# Fitting a nanobody to a surface of rings and charges

Aromatic rings and charged groups lay side by side at this site on 3-ketosteroid-delta-1-dehydrogenase from Bacillales. Such a surface poses a chemical problem: covering a ring can pay off, but stripping water from the polar group beside it costs energy unless the binder supplies a new partner.

Target sequence: MCLSVSEIRRSITGYEEQYDITSTGRIIIKRTNRARHSKGNEYGYKYVHLIKNGERKLYNTFELWHREFGKYYNESQYKGLK

Starting nanobody (VHH) sequence: QVQLQESGGGLVQAGGSLRLSCAASGTTISTSTNGWYRQAPGKEREFVATIFSSGPTLYADSVKGRFTISRDNAKNTVYLQMNSLKPEDTAVYYCAVDDFSDNPKRYWGQGTQVTVSS

Computed backbone of the complex, before any changes:
């Protein structure tokens, strides 16, 4: 018997007030509780701009996922673009 | 202009080793995210390995423990050391470089064939 695996959310380090990332690679905007995504790809772009204190910074989404989940999760759990 | 040139592919018996190289020009690999991808006939291109711009490496489960990605910043070259090769590793291998100098772009090489015979 297999137990269902639920999606886990963690705050993105350095953006704890603004963004979460999920174990499948979704970027969640905390204020609205809405995921960022591209049309036709519910897990978003390869690259994401994160905004804090009026500053925009560009990140590789897979790298953000790895920082938060890569120690304990296989890369196959990441459903986004690599 | 960014150009990527893969080399080092070929025919090898199962259990053997190959080292792929990806020489880059027009971009600096030491500050880029660099990766290897592969595509077998009739299949989608799949992730193999990456070395992130911040330094960490990550591997597909199917190659973990057998393949090693590295880079030589002085030669502006990314490597994929492939050990304990299996017939299912047979594919065209592509290197990729993410360049953030203007707009985010990913550049691809033309690919190098790896064929592993049983």
């Amino acid at each position: 018997m297999c137990l269902s695996v639920s999606e886990i959310r963690r705050s993105i380090t350095g953006y704890e007030e603004q963004y979460d990332i999920t174990s499948t690679g979704r970027i969640i905007i905390k204020r609205t509780n809405r995921a960022r995504h591209s049309k036709g790809n519910e897990y978003g772009y390869k690259y994401v701009h994160l905004i804090k204190n009026g500053e925009r910074k560009l990140y590789n989404t897979f790298e953000l996922w790895h920082r938060e989940f890569g120690k304990y999760y296989n890369e196959s759990q990441y459903k986004g673009l690599k | 202009q960014v150009q990527l040139q893969e080399s080092g592919g070929g025919l090898v018996q199962a259990g053997g080793s190959l080292r792929l190289s990806c020489a880059a020009s027009g971009t600096t690999i030491s500050t880029s995210t660099n990766g290897w991808y592969r595509q077998a006939p009739g299949k989608e291109r799949e992730f193999v390995a990456t070395i992130f711009s911040s330094g960490p490496t990550l591997y597909a489960d199917s190659v973990k423990g057998r393949f090693t990605i590295s880079r030589d910043n002085a030669k502006n070259t990314v490597y994929l050391q492939m050990n304990s090769l299996k017939p299912e590793d047979t594919a065209v291998y592509y290197c990729a470089v993410d360049d953030f100098s203007d707009n985010p772009k990913r550049y691809w090489g033309q690919g190098t064939q790896v064929t592993v015979s049983s």

All the complexes were modelled, so every structure and binding outcome is a prediction rather than a measurement. Residues are numbered sequentially along each chain, without an antibody numbering scheme.

At the start, the binder's CDR2 loop and framework residue F47 met a helical patch bearing target F62, E63, H66 and E75. Its CDR3 loop met target Y47, L58 and N60 on strands, and K46 and K82 in loops. Each candidate was made from the best design so far, called the template.

## 1. D98->F

Once D98->F was introduced in CDR3, the predicted interaction weakened sharply, and the starting design remained the template. The aspartate had rested against target Y47 and hydrogen-bonded to both Y47 and N60. With phenylalanine, the binder could not be placed reliably. The ring cannot form those bonds and may also have been too bulky.

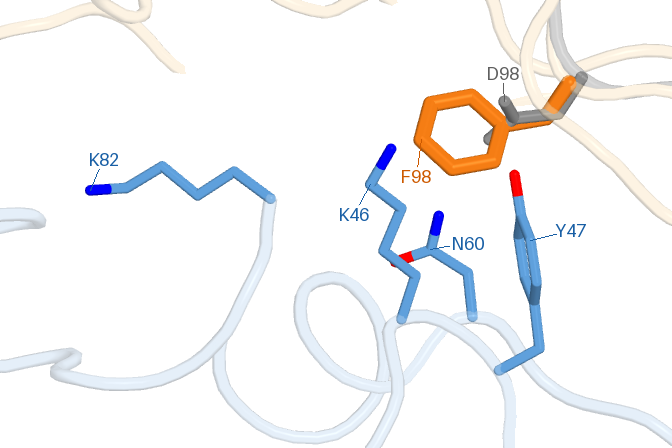
D98->F laid onto the template's pose, with the old side chain in gray, the new one in orange, and target K46, Y47, N60 and K82 in blue. Only one of the repeated predictions is pictured each time, with dashes for its possible hydrogen bonds; some don't hold up in repeat predictions, and the text doesn't count them.

## 2. F52->L

F52->L in CDR2 yielded a binder predicted to grip the target far less firmly than the template did, and it was dropped. F52 had lain against target F62, E63 and H66, whereas the leucine candidate had no convincing binding mode. Leucine is also hydrophobic, so the size or flat face of the ring probably mattered.

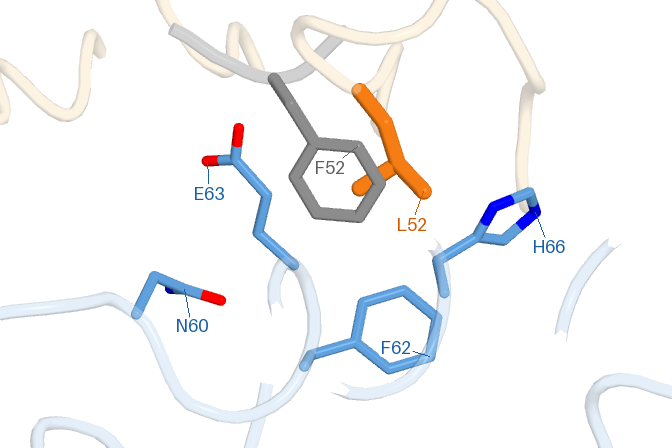
F52->L beside target N60, F62, E63 and H66.

## 3. F52->H

In the modelling, F52->H appeared to compromise binding severely, and the template stood. No dependable arrangement replaced the phenylalanine's packing on the target helix. Histidine keeps a flat ring but is smaller and more polar, which suggested that flatness alone was not enough.

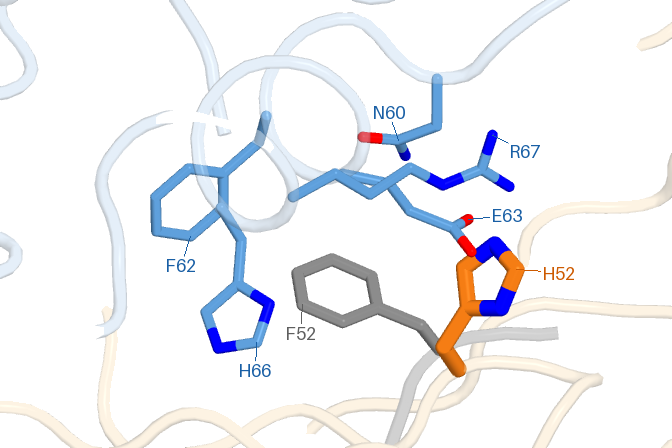
F52->H overlaid on the template's pose, near target F62, E63, H66 and R67.

## 4. F100->M

The F100->M mutation in CDR3 seemed to help predicted binding, and this candidate became the template. Phenylalanine had touched only target Y47. Methionine kept that contact and also reached target L58, Y59 and N60. A flexible, nonpolar chain may have followed the strand surface better than a rigid ring could.

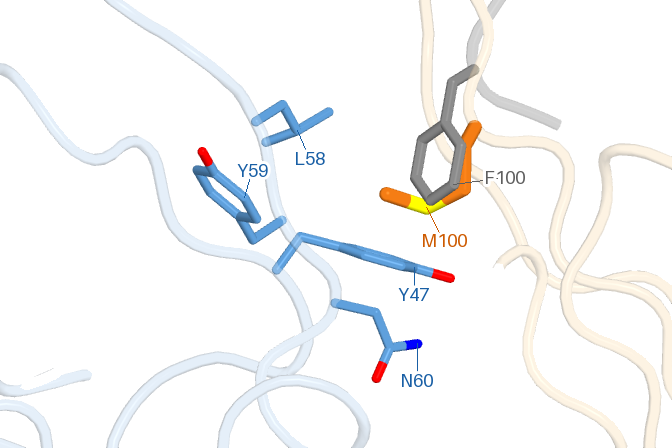
F100->M with target Y47, L58, Y59 and N60.

## 5. L58->V

After L58->V in the binder's CDR2, the modelled interface was plausibly more stable, and V58 joined M100 in the template. Valine met the same target residues as leucine: F62, H66 and E75. Elsewhere, binder T50 gained a contact with target F62, while binder M100 lost its contact with target N60. The shorter side chain perhaps let CDR2 settle closer to the helix.

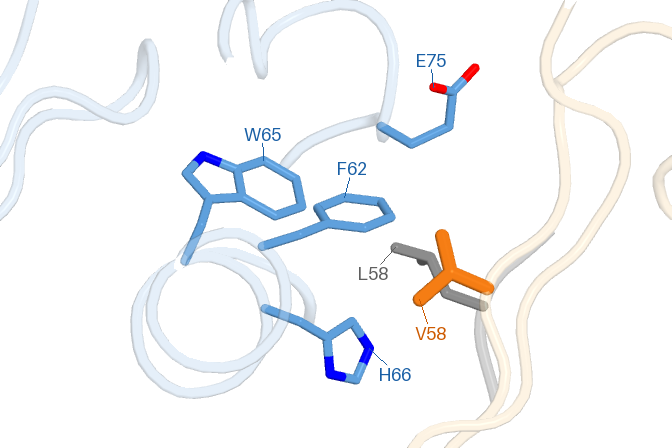
Binder L58->V with target F62, W65, H66 and E75.

## 6. D98->V

With D98->V in place, the computed interaction weakened greatly, so the aspartate stayed. In this template, D98 lay against target Y47 and hydrogen-bonded to it, though no longer to N60. Valine preserved the packing but lost the bond, suggesting that nonpolar contact was a poor substitute for the carboxylate.

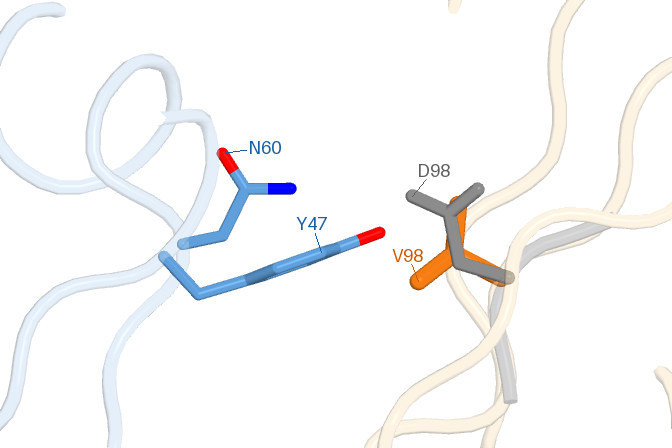
D98->V beside target Y47 and N60.

## 7. R106->T

R106->T in CDR3 gave a binder expected to hold the target much less firmly, and it was discarded. Arginine had packed against target K46, despite their shared positive charge, and hydrogen-bonded to the backbone of target K82. The threonine candidate found no well-defined position. Arginine's reach and hydrogen bonding apparently outweighed the charge repulsion.

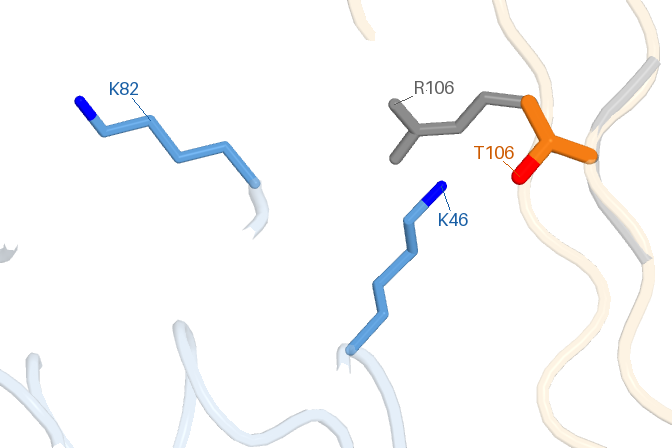
R106->T superimposed on the template's pose, with target K46 and K82.

## 8. F52->R

F52->R appeared to compromise predicted binding badly, and phenylalanine was retained. Arginine could in principle pair with target E63, but no credible complex emerged. A long, charged chain probably could not reproduce the ring's fit against target F62, E63 and H66.

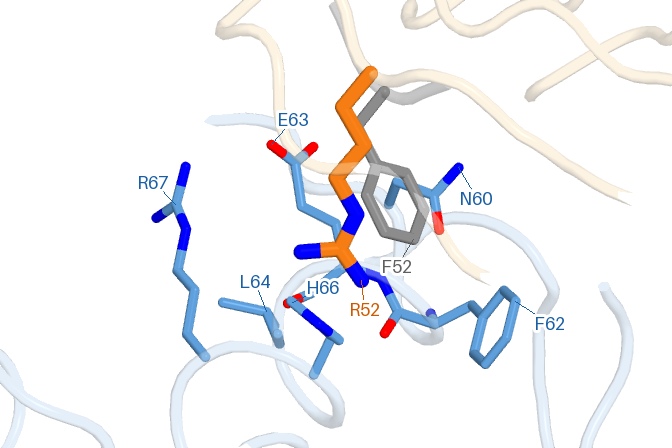
F52->R laid onto the template's pose, near target F62, E63, H66 and R67.

## 9. V58->Y

The V58->Y mutation seemed to hurt computed binding, so valine stayed. Tyrosine kept the contacts with target F62, H66 and E75, added W65 and G70, and hydrogen-bonded to the backbones of Y73 and E75. Binder D98 also regained its bond to target N60, and binder M100 picked up packing on target L58 and Y59.

Against these gains, binder T50 lost target F62. The large ring may have disturbed the seating of CDR2, but the contacts alone did not explain the result.

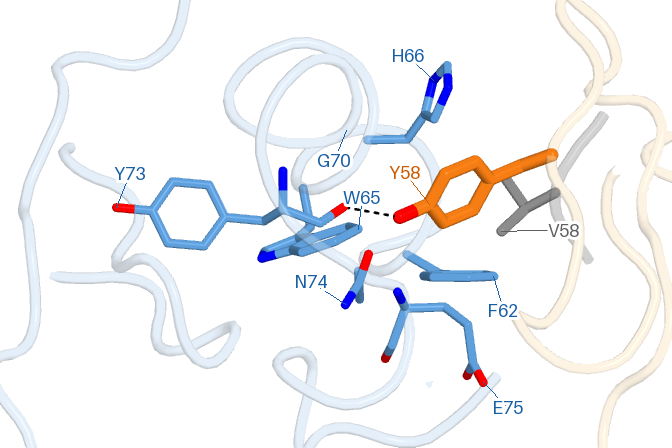
V58->Y among target F62, W65, H66, G70, Y73 and E75.

## 10. F52->Y, P56->E and D98->G

After F52->Y and P56->E in CDR2 and D98->G in CDR3, the interface was predicted to be far less stable, and none was kept. The binder's placement became uncertain. Tyrosine added a hydroxyl to the ring facing the target helix, glutamate replaced a proline that had grazed target H66, and glycine removed the side chain bonded to target Y47. Their separate effects could not be told apart.

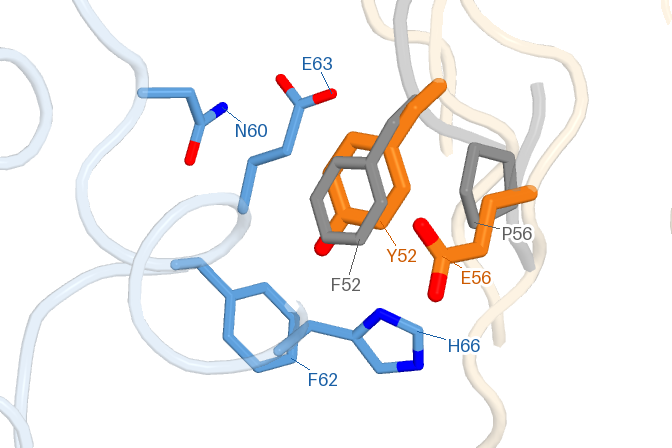
F52->Y and P56->E overlaid on the template's pose, with target N60, F62, E63 and H66.

## 11. S54->G

Once S54->G was made in CDR2, the modelled interaction weakened, and the template was unchanged. Serine had hydrogen-bonded to target E63, which glycine only brushed. Binder T50 also lost its contact with target F62. The small hydroxyl, a good donor to a carboxylate, probably helped hold the loop against the helix.

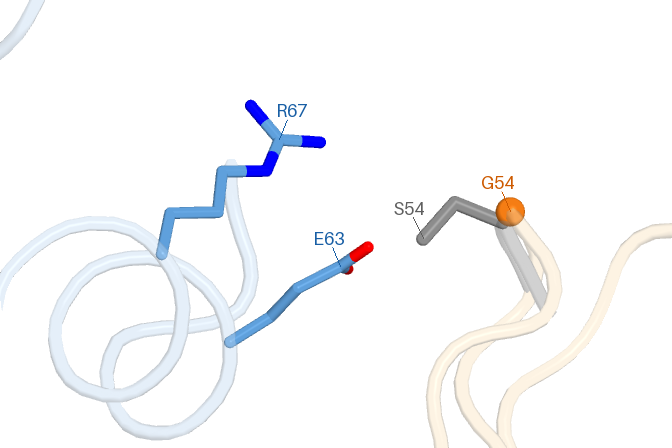
S54->G beside target E63 and R67.

## 12. T33->Y, D102->E and R106->K

T33->Y in CDR1, with D102->E and R106->K in CDR3, yielded a binder predicted to grip far less firmly, and all three were dropped. T33 had skimmed target Y47 and N60, whereas Y33 leaned on target K82. D102 had faintly touched target H49, and E102 had no lasting partner.

K106 remained near the like charge of target K46 but lost arginine's packing there and its bond to the K82 backbone. A new salt bridge between binder D98 and target K46 evidently did not compensate. Losing arginine was a reasonable suspect, given candidate 7, but the lysine was never tried alone.

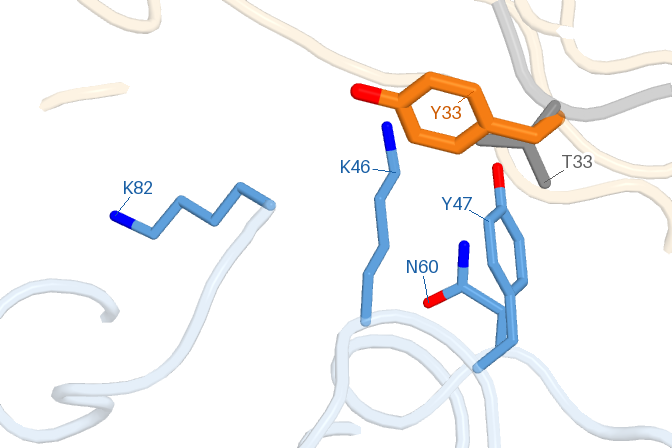
T33->Y with target K46, Y47, N60 and K82.

## 13. S54->K, D98->E and P104->L

By prediction, S54->K, D98->E and P104->L together appeared to compromise binding heavily, and the template stood. The original residues had supplied hydrogen bonds to target E63 and Y47 and, through P104 in CDR3, packing on target Y47 and L58. This candidate gave no trustworthy complex. All three side chains grew, so crowding was possible even though position 98 kept its charge.

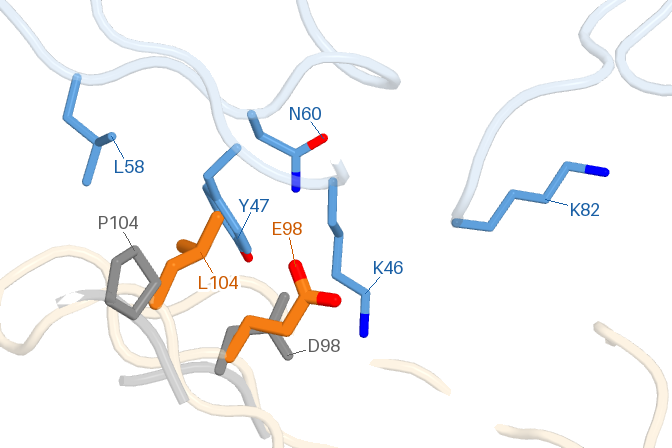
P104->L and D98->E laid onto the template's pose, near target K46, Y47, L58 and N60.

## 14. T33->K, D98->T and P104->K

The combination of T33->K, D98->T and P104->K seemed to hurt modelled binding greatly and was set aside. All three positions had been near target Y47, but the new binder's orientation was unresolved. Adding two lysines and removing an acid made this face more positive, which may have suited nearby target K46 and K82 poorly.

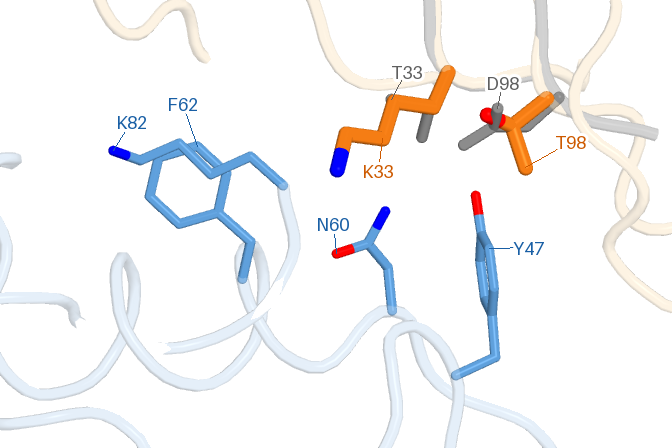
T33->K and D98->T superimposed on the template's pose, with target Y47, N60, F62 and K82.

## 15. P56->Q, V58->I and D98->I

After P56->Q, V58->I and D98->I, the computed interface was plausibly much less stable, and the template was kept. The first two mutations altered residues facing target H66, and the third removed the hydrogen-bond partner of target Y47. No reliable geometry was available to inspect. The result fitted earlier losses of D98, although the CDR2 mutations could have contributed.

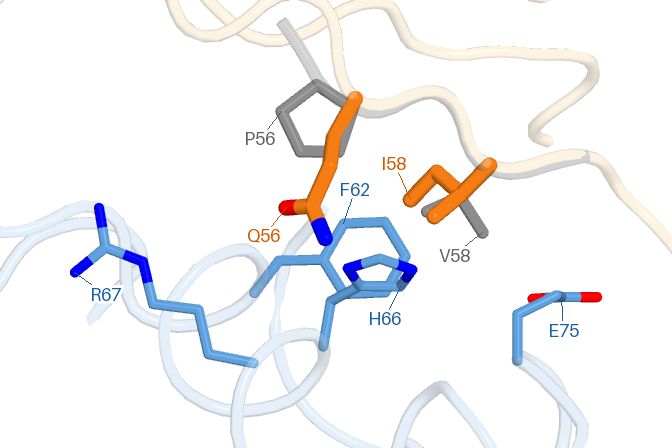
V58->I and P56->Q overlaid on the template's pose, with target F62, H66, R67 and E75.

## 16. S53->G, M100->V and P104->V

Once S53->G, M100->V and P104->V were introduced, the predicted interaction strengthened, and all three entered the template. In CDR2, G53 only grazed target E63, as serine had. In the preceding template's model, M100 had packed steadily on target Y47 alone; V100 reached both Y47 and target L58. Conversely, V104 kept Y47 but gave up proline's contact with L58.

The contact with target L58 thus passed between two CDR3 positions. That exchange did not clearly explain the gain, and no single mutation could be credited.

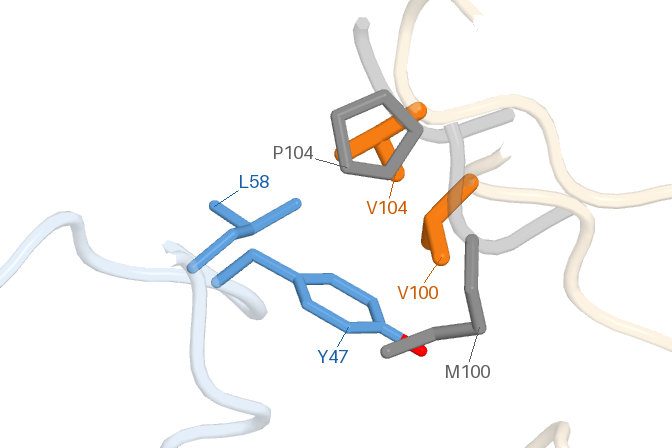
P104->V and M100->V with target Y47 and L58.

## 17. S54->R

S54->R appeared to compromise predicted binding severely, and serine was retained. Its hydrogen bond to target E63 gave way to a salt bridge, but the arginine also came close to positively charged target R67. Repulsion, together with the cost of confining and dehydrating a long charged chain, may have outweighed the new pairing.

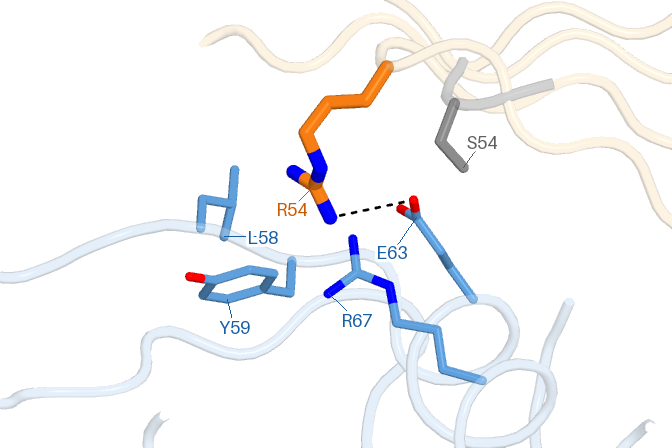
S54->R with target L58, Y59, E63 and R67.

## The resulting design

Candidate 16 was the best overall, with predicted binding far better than at the start. It carried S53->G, L58->V, F100->V (by way of methionine) and P104->V.

Final sequence: QVQLQESGGGLVQAGGSLRLSCAASGTTISTSTNGWYRQAPGKEREFVATIFGSGPTVYADSVKGRFTISRDNAKNTVYLQMNSLKPEDTAVYYCAVDDVSDNVKRYWGQGTQVTVSS

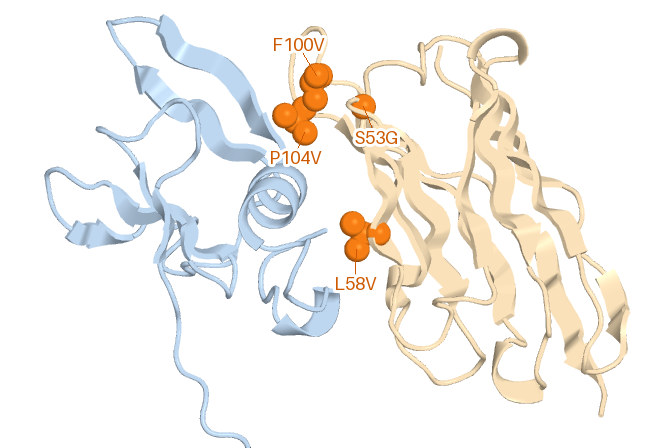
The whole final complex, with the target in pale blue, the binder in pale orange, and side chains that differ from the start as orange spheres.

## What this target wants from a binder

On the helical patch, the predictions favored phenylalanine at binder position 52, against target F62, E63 and H66; leucine, histidine and arginine all fell far short. At position 58, compact valine was preferred to leucine or tyrosine. At 54, they favored a small, neutral hydrogen-bond donor for target E63 over glycine or a long cation.

Around target Y47, they favored aspartate at binder position 98, since every candidate lacking it fared far worse. Beside it, they preferred nonpolar, nonaromatic side chains: methionine at 100, or valines at 100 and 104 in combination with G53. At 106, they favored arginine, which lay along target K46 and reached the K82 backbone.

Several contacts in the final model were never tested by mutation. Binder F47 lay against target F62, E75 and K82, and binder T50 against F62. Binder Y37 hydrogen-bonded to the target's K82 backbone, and binder D61 to target N74.

The predictions argued against replacing F52, D98 or R106, against a bulky ring at 58, and against bringing a long positive side chain near target R67. Neither extra contacts nor a new salt bridge guaranteed better predicted binding.